Researcher: The target is a DUF4357 domain-containing protein from Bacteria.
Target sequence: MRNGQGIYANYKGRTYQAAVYSTGIIRLRGKKYLTPTAAAMSIVDSRTRNGWTFWMYKDGKGNLVPLKKLRK
Starting antibody, heavy and light variable domains: VH: EVQLQQPGPVLVKPGASVRMSCKASGYTFTRYNMNWVKQSHGKSLEWIGIIQPRFGYTKYNQKFKGKATLTVDTSSSTAYMELNSLTSEDSAVYYCTREEYSADSRGSLGYWGQGTSVTVSS VL: DVVLTQTPLSLPVNIGDQASISCKSTKSLLQYDGKIFLDWYLQKPGQSPQLLIYLVSKRASGVPDRFSGSGSGTDFTLKISRVEAEDLGVYYCFQDDDPQTFGSGTKLEIK

Backbone model:
């Protein structure tokens, strides 16, 4: 993923957009989160949420796919 | 009023460890990341790492991995940095600094403690 | 690591002079989203650093309008239109990418 590339999530009828940076840092609503899960948990009201499945990116065809697809 | 209080100067022996505090007040401690910065004699500034107090997640400058350990105690609104295996190269002023969040600021280092001077001498 | 090189290292001025400080990056700081996370900090004698400018050109709260930032990609400039005594100290540029790094520093001092 490119530095500053957009990632997206839908939660309770709202779409959230964040940016992902080279260290895995997520910028969401002006704040930095150190992991996708930390960013997800700032939105959801549960104690756990897997950010690697919560956040989506647009692939080369424009389809939204989970961030976990980028993990090797 | 946002305040970050750090202890005064410390003198330590080579090979020892030191743990310094950064006591936060005037804001909700768990809502903002805390960064640590080293200032060596001669004005060099180096970013050490960042901790997210709500979850305890950390990221470190690779130069400081294994040297510095960042922790928090949320019940006392205090961040800590421990430096191990001290050498004369660790003699510096160490700042804690909180990220600023506003419509105009995007994670810049808006609030700084006064710094803790660490002197490593035999 | 991104290296930020500042020039000059020392900048002697008279009160009322214009001052200009350069910060050059070894790598473009332009992000995919079009943002450039380049800050300027001032450390006055005996004090902690304080934020002056963020996102290249935006003044932090309470910073006088005699301070201005500009630049692109790799080349950035901080200008002070009329230096006052309270502006003396060391200026650092700072970039917020992996790892975060500070510039080499520029000391603004009276002739």
């Amino acid at each position: 993923m490119r530095n500053g590339q957009g990632i997206y999530a839908n939660y309770k009828g709202r779409t959230y957009q964040a940016a992902v940076y080279s260290t895995g840092i997520i910028r969401l609503r002006g704040k930095k989160y150190l992991t996708p899960t930390a960013a997800a948990m700032s939105i959801v009201d549960s104690r756990t949420r897997n950010g690697w499945t919560f956040w989506m990116y647009k692939d080369g065809k424009g389809n939204l796919v989970p961030l976990k697809k980028l993990r090797k | 009023e946002v305040q970050l209080q750090q202890p005064g100067p410390v003198l330590v022996k080579p090979g020892a460890s030191v743990r310094m505090s950064c006591k936060a007040s005037g804001y909700t401690f768990t809502r903002y990341n805390m960064n640590w910065v080293k200032q060596s004699h001669g004005k060099s500034l180096e970013w050490i790492g960042i901790i997210q107090p709500r979850f305890g997640y950390t990221k470190y400058n690779q130069k400081f991995k294994g040297k510095a350990t960042l922790t928090v105690d949320t019940s006392s609104s205090t961040a800590y940095m421990e430096l191990n295996s001290l050498t004369s190269e660790d003699s510096a002023v160490y700042y804690c600094t909180r990220e600023e969040y506003s419509a105009d600021s995007r994670g810049s280092l808006g609030y700084w403690g006064q710094g803790t001077s660490v002197t490593v001498s035999s | 690591d991104v290296v930020l090189t500042q020039t000059p290292l020392s900048l002697p001025v008279n009160i009322g002079d214009q001052a200009s400080i350069s910060c050059k990056s070894t790598k473009s700081l332009l992000q995919y989203d079009g943002k450039i996370f380049l800050d300027w900090y001032l450390q006055k004698p005996g004090q902690s650093p304080q934020l002056l400018i963020y996102l290249v050109s935006k003044r932090a709260s309470g910073v006088p309008d005699r301070f201005s930032g500009s630049g692109s990609g790799t080349d950035f400039t901080l200008k002070i239109s009329r230096v006052e005594a309270e502006d003396l100290g060391v200026y650092y540029c700072f970039q917020d990418d992996d790892p975060q790094t500070f510039g080499s520093g520029t000391k603004l001092e009276i002739k």
Every structure and outcome discussed here comes from a structure prediction model, not from a measurement. Residues are numbered sequentially along each chain. The first candidate carries one edit, light Y32D in CDR-L1, which swaps an aromatic ring for a small acid. How does it fare?

Modeller: It ranks worse than the starting antibody, which stays the reference. The model can't settle on how either version sits against the target, so there are no contacts to compare. Losing the ring is one possible reason, but nothing here tests it.

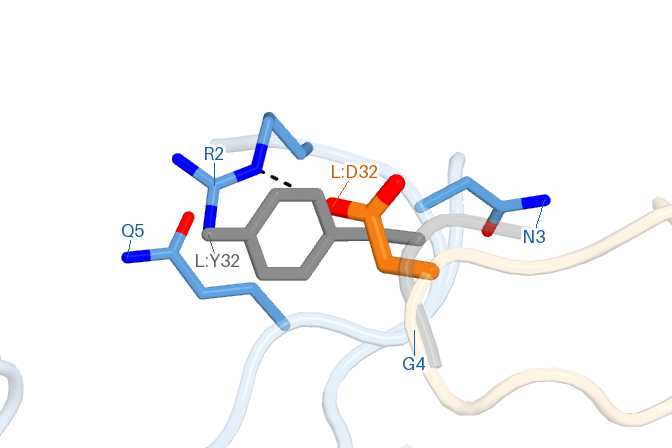
Light Y32D, with the old side chain gray, the new one orange and target residues R2, N3, G4 and Q5 blue. Dashes in these pictures mark polar contacts in a single prediction; a bond that most other predictions lack is treated as absent in the text.

Researcher: What about light Y32F, which keeps the ring at that position and drops only the hydroxyl?

Modeller: It ranks level with the reference, which is kept. The binding pose is still unresolved for both. Taken with Y32D, this suggests that the ring matters more at light 32 than the hydroxyl does.

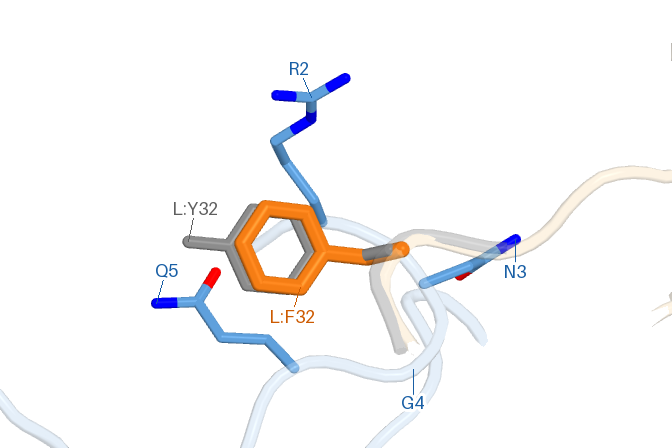
Light Y32F beside target residues R2, N3, G4 and Q5.

Researcher: The same kind of edit can be made on the other chain. Heavy Y101F, in CDR-H3, also removes just a hydroxyl. Does it behave the same way?

Modeller: No, this one comes out behind in the prediction, and the reference doesn't change. Neither version has a trustworthy pose, so the contacts can't say why.

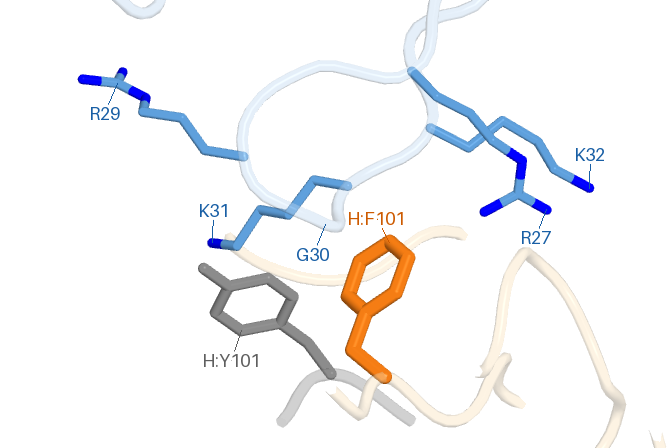
Heavy Y101F beside target residues R27, R29, G30, K31 and K32.

Researcher: Next is light P99H in CDR-L3, which trades a rigid proline for a polar, aromatic histidine.

Modeller: It outperforms the reference in silico and becomes the new reference. H99 itself has no steady contact with the target, so direct contact doesn't explain the gain. The proline may have been restricting the loop, but that is a guess.

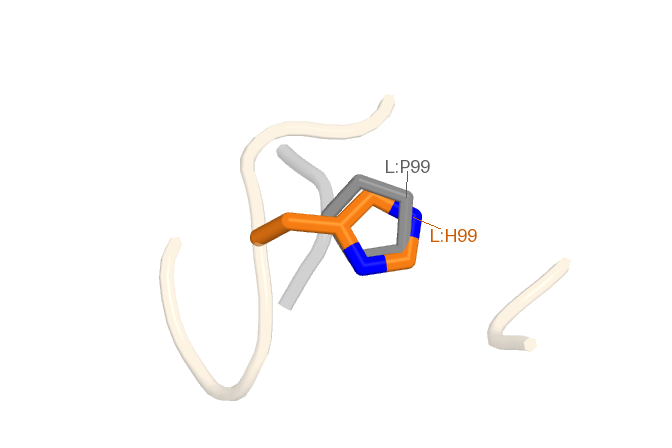
Light P99H, with no target residue close enough to be drawn.

Researcher: With H99 in place, heavy R31W in CDR-H1 replaces a positive side chain with a large aromatic one. What does that do?

Modeller: The candidate ranks about the same, so the reference stands. In the reference, R31 only grazes the target's K31, and W31 does no more. A side chain that contributes so little can probably change without much effect.

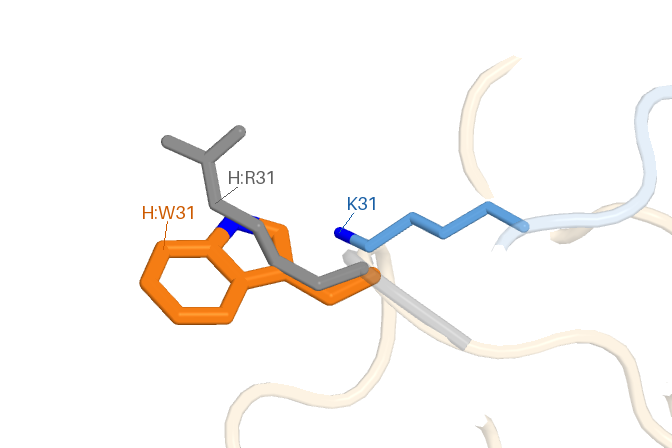
Heavy R31W beside target residue K31.

Researcher: Light D96E, in CDR-L3, keeps the negative charge and lengthens the side chain. Is that any different?

Modeller: Hardly: it ranks on a par with the reference, which is retained. D96 forms salt bridges with the target's R27 and K32, and its backbone hydrogen-bonds to R27. E96 keeps both salt bridges and packs against K32, but that backbone bond is gone. Elsewhere, heavy R31 now lies close to K31, where like charges should repel. Keeping the acid probably preserves most of what this position offers.

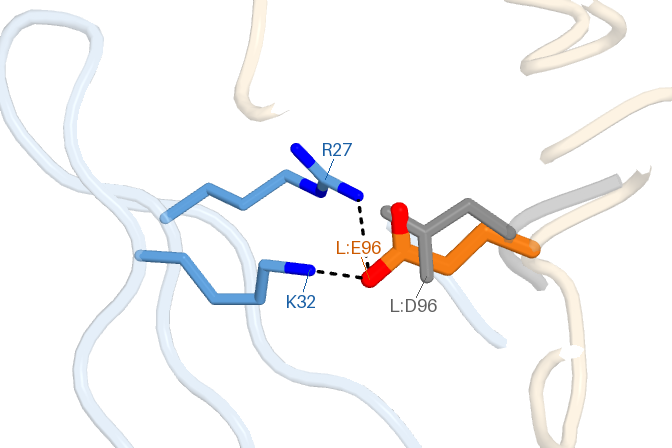
Light D96E beside target residues R27 and K32.

Researcher: Heavy Y101F was tried on the starting antibody. What happens when it is made on the present reference?

Modeller: This time it makes no real difference to the ranking, and the reference keeps Y101. The tyrosine packs on the target's K31, and the phenylalanine packs on both G30 and K31. Heavy K59 also gains packing on T23. Here the ring seems to do the work without its hydroxyl.

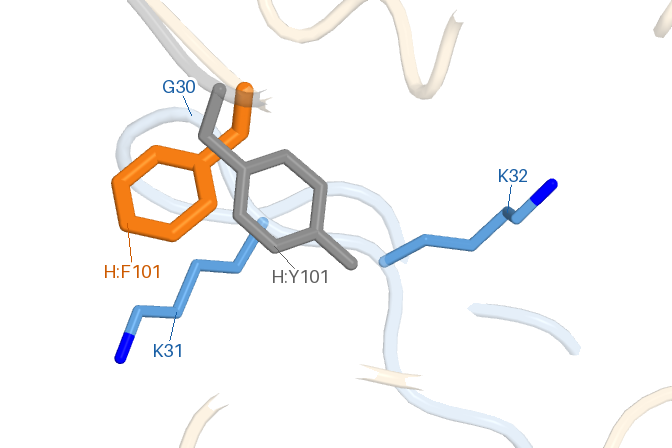
Heavy Y101F beside target residues G30, K31 and K32.

Researcher: Heavy I50W, in CDR-H2, puts a much bulkier side chain where an isoleucine sits. What is the result?

Modeller: It ranks far worse, and the reference is unchanged. I50 packs on the target's L34, a contact between two greasy side chains. With W50 the model no longer finds a reliable pose. Tryptophan is greasy too, so its size is the likelier problem.

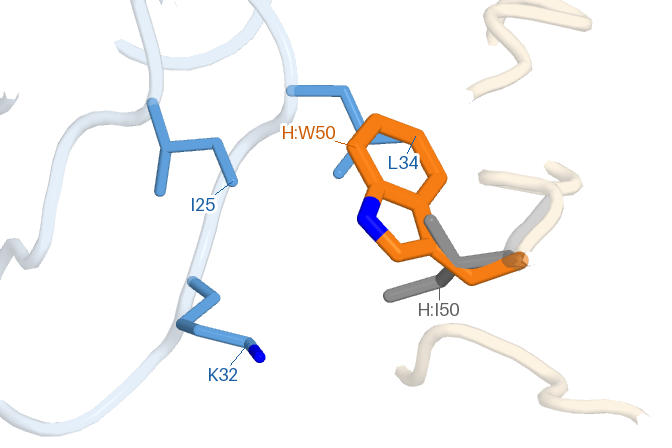
Heavy I50W laid onto the earlier design's pose, beside target residues I25, K32 and L34.

Researcher: The next candidate has three edits together: heavy E99A in CDR-H3, light F37K in CDR-L1 and light D97N in CDR-L3.

Modeller: Overall it ranks about level, and none of the three is carried forward. The antibody is placed differently on the target, though. In the reference, E99 forms a salt bridge with K32, F37 packs on R27, and D97 packs on N3 and hydrogen-bonds to it. In the new pose A99 has no steady contact, the K37 side chain hydrogen-bonds to the backbone of T48, and N97 just brushes D45 and S46. Since the pose moved and the edits came together, the result can't be assigned to any one of them.

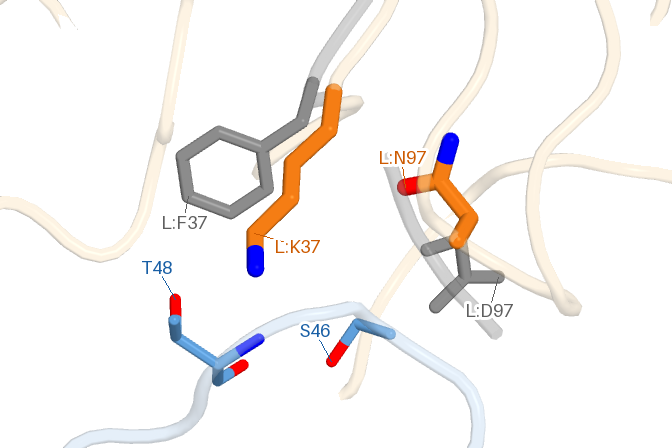
Light D97N and F37K, with the old binder laid onto the new pose, beside target residues S46 and T48.

Researcher: Heavy S105V, in CDR-H3, makes a small polar residue greasy. Does the reference hold?

Modeller: It does, because the candidate only matches it. S105 packs on the target's G30, and V105 has no lasting contact. Meanwhile the side chain of heavy Y101 gains a hydrogen bond to the backbone of K32. That gain may offset the loss.

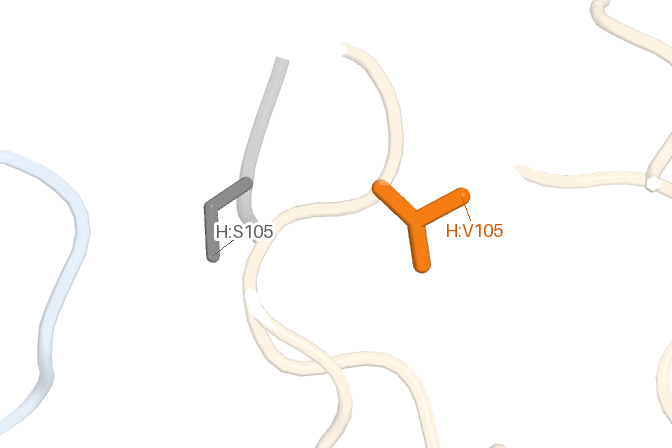
Heavy S105V, with the old binder laid onto the new pose and no target residue close enough to be drawn.

Researcher: Another triple follows, all on the heavy chain: Y57R and K59W in CDR-H2, and R106K in CDR-H3.

Modeller: It is expected to hurt binding badly, ranking far worse, and the reference remains. In the reference, Y57 packs on the target's L34, T35 and A38. K59 packs on I25 and L34, and its side chain hydrogen-bonds to the backbone of T23. R106 hydrogen-bonds to R27 through its own backbone. The candidate has no dependable pose, so all these contacts are in doubt. Which edit does the damage can't be told from the triple.

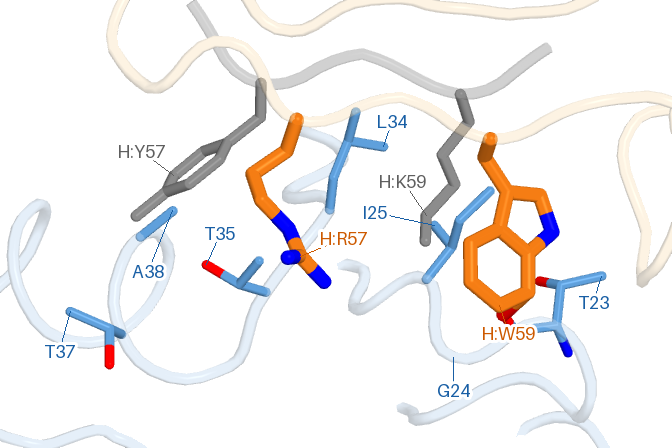
Heavy Y57R and K59W beside target residues T23, G24, I25, L34, T35, T37 and A38.

Researcher: Back at heavy 101, the edit is now Y101D. An acid near K31 might attract it, but the ring goes. Which wins?

Modeller: The candidate underperforms the reference in silico, so Y101 stays. The tyrosine's packing on K31 is lost along with any clear pose. Losing the ring probably costs more than the opposite charge can repay.

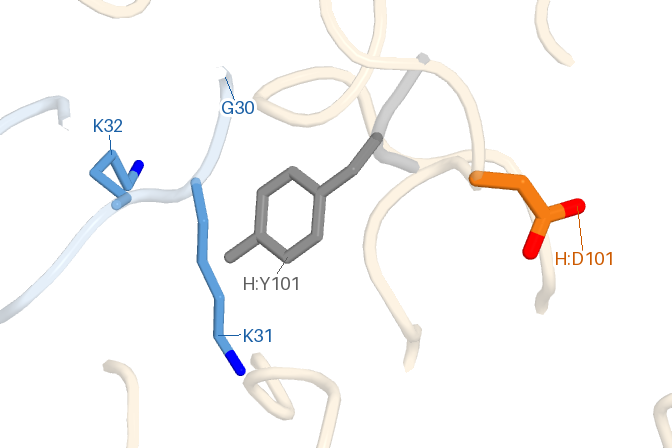
Heavy Y101D beside target residues G30, K31 and K32.

Researcher: Heavy N33Y, in CDR-H1, exchanges a compact polar residue for a large aromatic one.

Modeller: It ranks far worse and is dropped. The N33 side chain hydrogen-bonds to the backbone of the target's K32. With Y33 the model can't place the antibody with any confidence. The larger side chain probably doesn't fit where asparagine does.

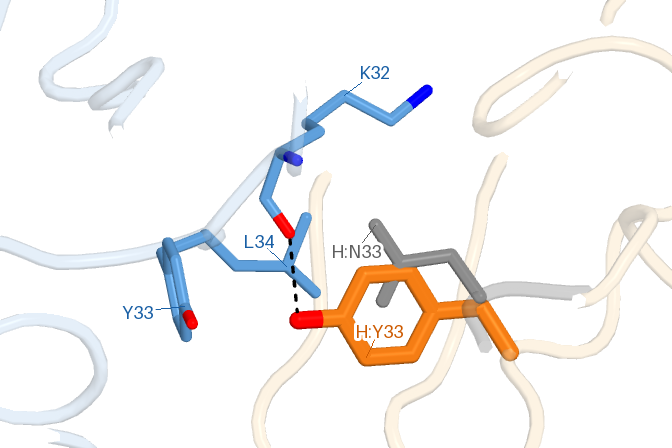
Heavy N33Y beside target residues K32, Y33 and L34.

Researcher: Three edits again: heavy Y57Q, heavy Y101F and light D98S, the last in CDR-L3.

Modeller: They leave the ranking about where it was, and the reference is kept. Q57 still packs on the target's L34 and T35 and hydrogen-bonds to T35, but loses A38. F101 packs on G30 and K31. D98 hydrogen-bonds to N3 and S22, whereas S98 packs on T23 instead. Heavy R31 also ends up near the like-charged K31. Gains and losses may balance, but the edits can't be separated.

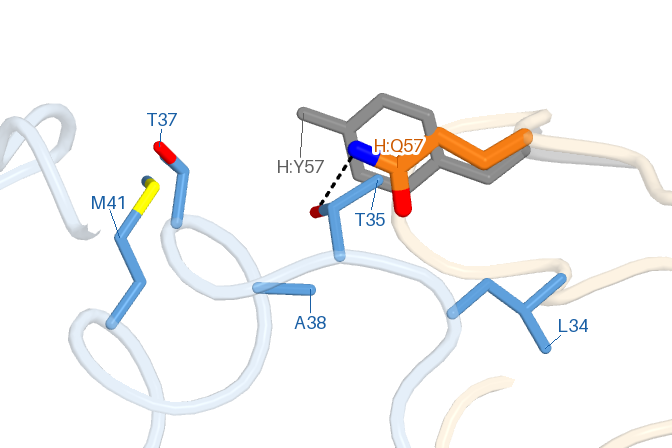
Heavy Y57Q beside target residues L34, T35, T37, A38 and M41.

Researcher: Heavy Y101T offers a small, uncharged side chain at 101. How does that compare?

Modeller: It comes out far behind in the prediction, and the reference keeps its tyrosine. The packing on K31 goes, and no convincing pose replaces it. Like aspartate, threonine has no ring to lay against the lysine, which may be the common fault.

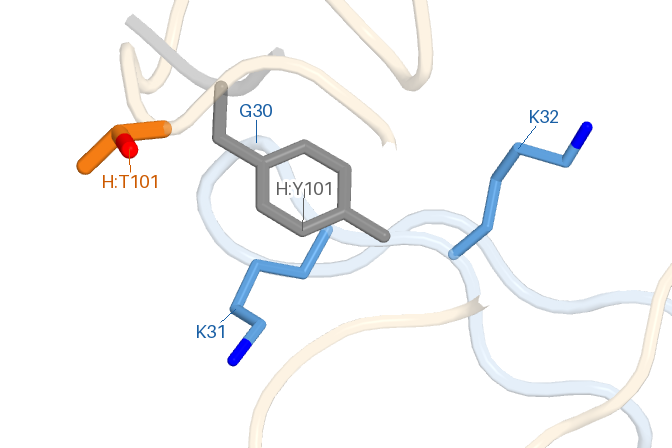
Heavy Y101T beside target residues G30, K31 and K32.

Researcher: Heavy Q52D, in CDR-H2, swaps a neutral polar residue for a shorter, negatively charged one.

Modeller: It ranks far better and becomes the reference. The contacts alone don't show why. Q52 packs on the target's L34 and its side chain hydrogen-bonds to the L34 backbone, while D52 keeps only the packing. Light D98 also loses its hydrogen bond to N3. One possible reason is that a negative charge suits a surface rich in lysine and arginine, although D52 forms no salt bridge.

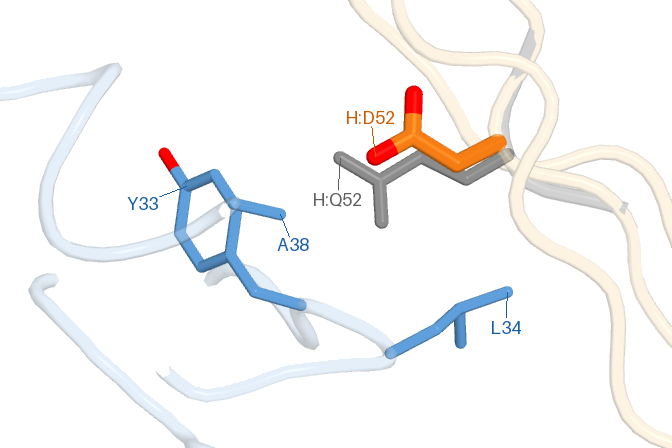
Heavy Q52D beside target residues Y33, L34 and A38.

Researcher: On that reference, one candidate combines heavy Y101S, heavy R106Y and light D98N.

Modeller: It outperforms the reference in silico and replaces it. Y101 packs on the target's G30 and K31, and S101 has no steady contact. R106 barely meets R27 and G30, but Y106 packs on R27, G30 and K31. It also hydrogen-bonds to R27 through its backbone, and to the backbone of G30 through both its backbone and its side chain. On the light chain, D98 hydrogen-bonds to S22. N98 bonds to S22 and T23, including the T23 backbone, and packs on N3 and T23. Two contacts disappear: the backbone hydrogen bond from heavy R31 to K31, and the salt bridge from heavy E99 to K32. The ring at 106 may stand in for the one lost at 101, but the edits were not tested apart.

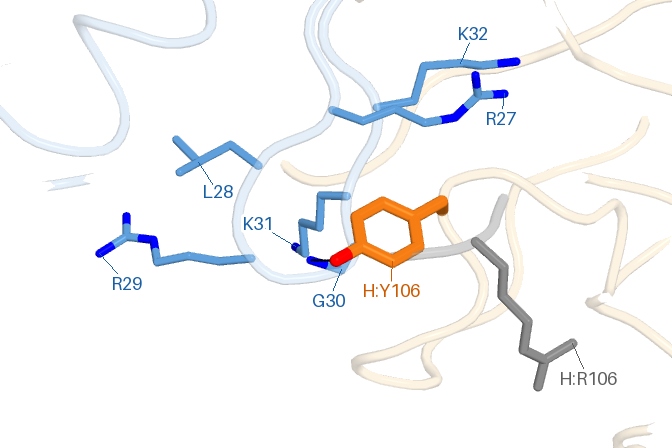
Heavy R106Y beside target residues R27, L28, R29, G30, K31 and K32.

Researcher: Which design is the overall best, and what separates it from the starting antibody?

Modeller: The last candidate is. It carries heavy Q52D, Y101S and R106Y with light D98N and P99H, and it ranks far better than the start. Its pose is now predicted with confidence, though whether it really binds is unknown.
Final design: VH: EVQLQQPGPVLVKPGASVRMSCKASGYTFTRYNMNWVKQSHGKSLEWIGIIDPRFGYTKYNQKFKGKATLTVDTSSSTAYMELNSLTSEDSAVYYCTREESSADSYGSLGYWGQGTSVTVSS VL: DVVLTQTPLSLPVNIGDQASISCKSTKSLLQYDGKIFLDWYLQKPGQSPQLLIYLVSKRASGVPDRFSGSGSGTDFTLKISRVEAEDLGVYYCFQDDNHQTFGSGTKLEIK

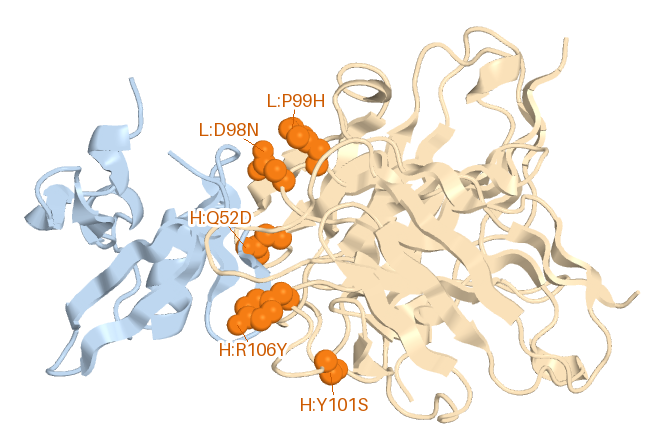
The whole final complex, with the target pale blue, the binder pale orange and the side chains that differ from the start shown as orange spheres.

Researcher: So what does this target want from a binder?

Modeller: The predictions favor a heavy chain that covers L34 and its neighbors with side chains of the right size. Position 50 wants a medium greasy residue such as isoleucine, and 33 a compact polar one such as asparagine; the large aromatics tried at each rank far worse. Aspartate is the best residue seen at 52. F55 packs on A38 and M41 but was never varied. Y57 and K59 also make contacts here. Glutamine at 57 was tolerated alongside other edits, while changing 57, 59 and 106 together went badly.

In CDR-H3, the predictions favor an aromatic ring against G30 and K31. With arginine at 106, position 101 needs that ring: phenylalanine can serve, but aspartate and threonine can't. With tyrosine at 106, serine at 101 appears acceptable, though only the combination was tested.

On the light chain, an acid at 96 suits the positive R27 and K32, and aspartate and glutamate rank alike. Position 32 favors an aromatic over an acid, and in the final design Y32 packs on R2, G4 and Q5. Position 98 takes a small polar residue, with asparagine making the most contacts near S22 and T23. What to avoid is oversized side chains at heavy 33 and 50, and removing the ring at heavy 101 without another nearby to cover K31.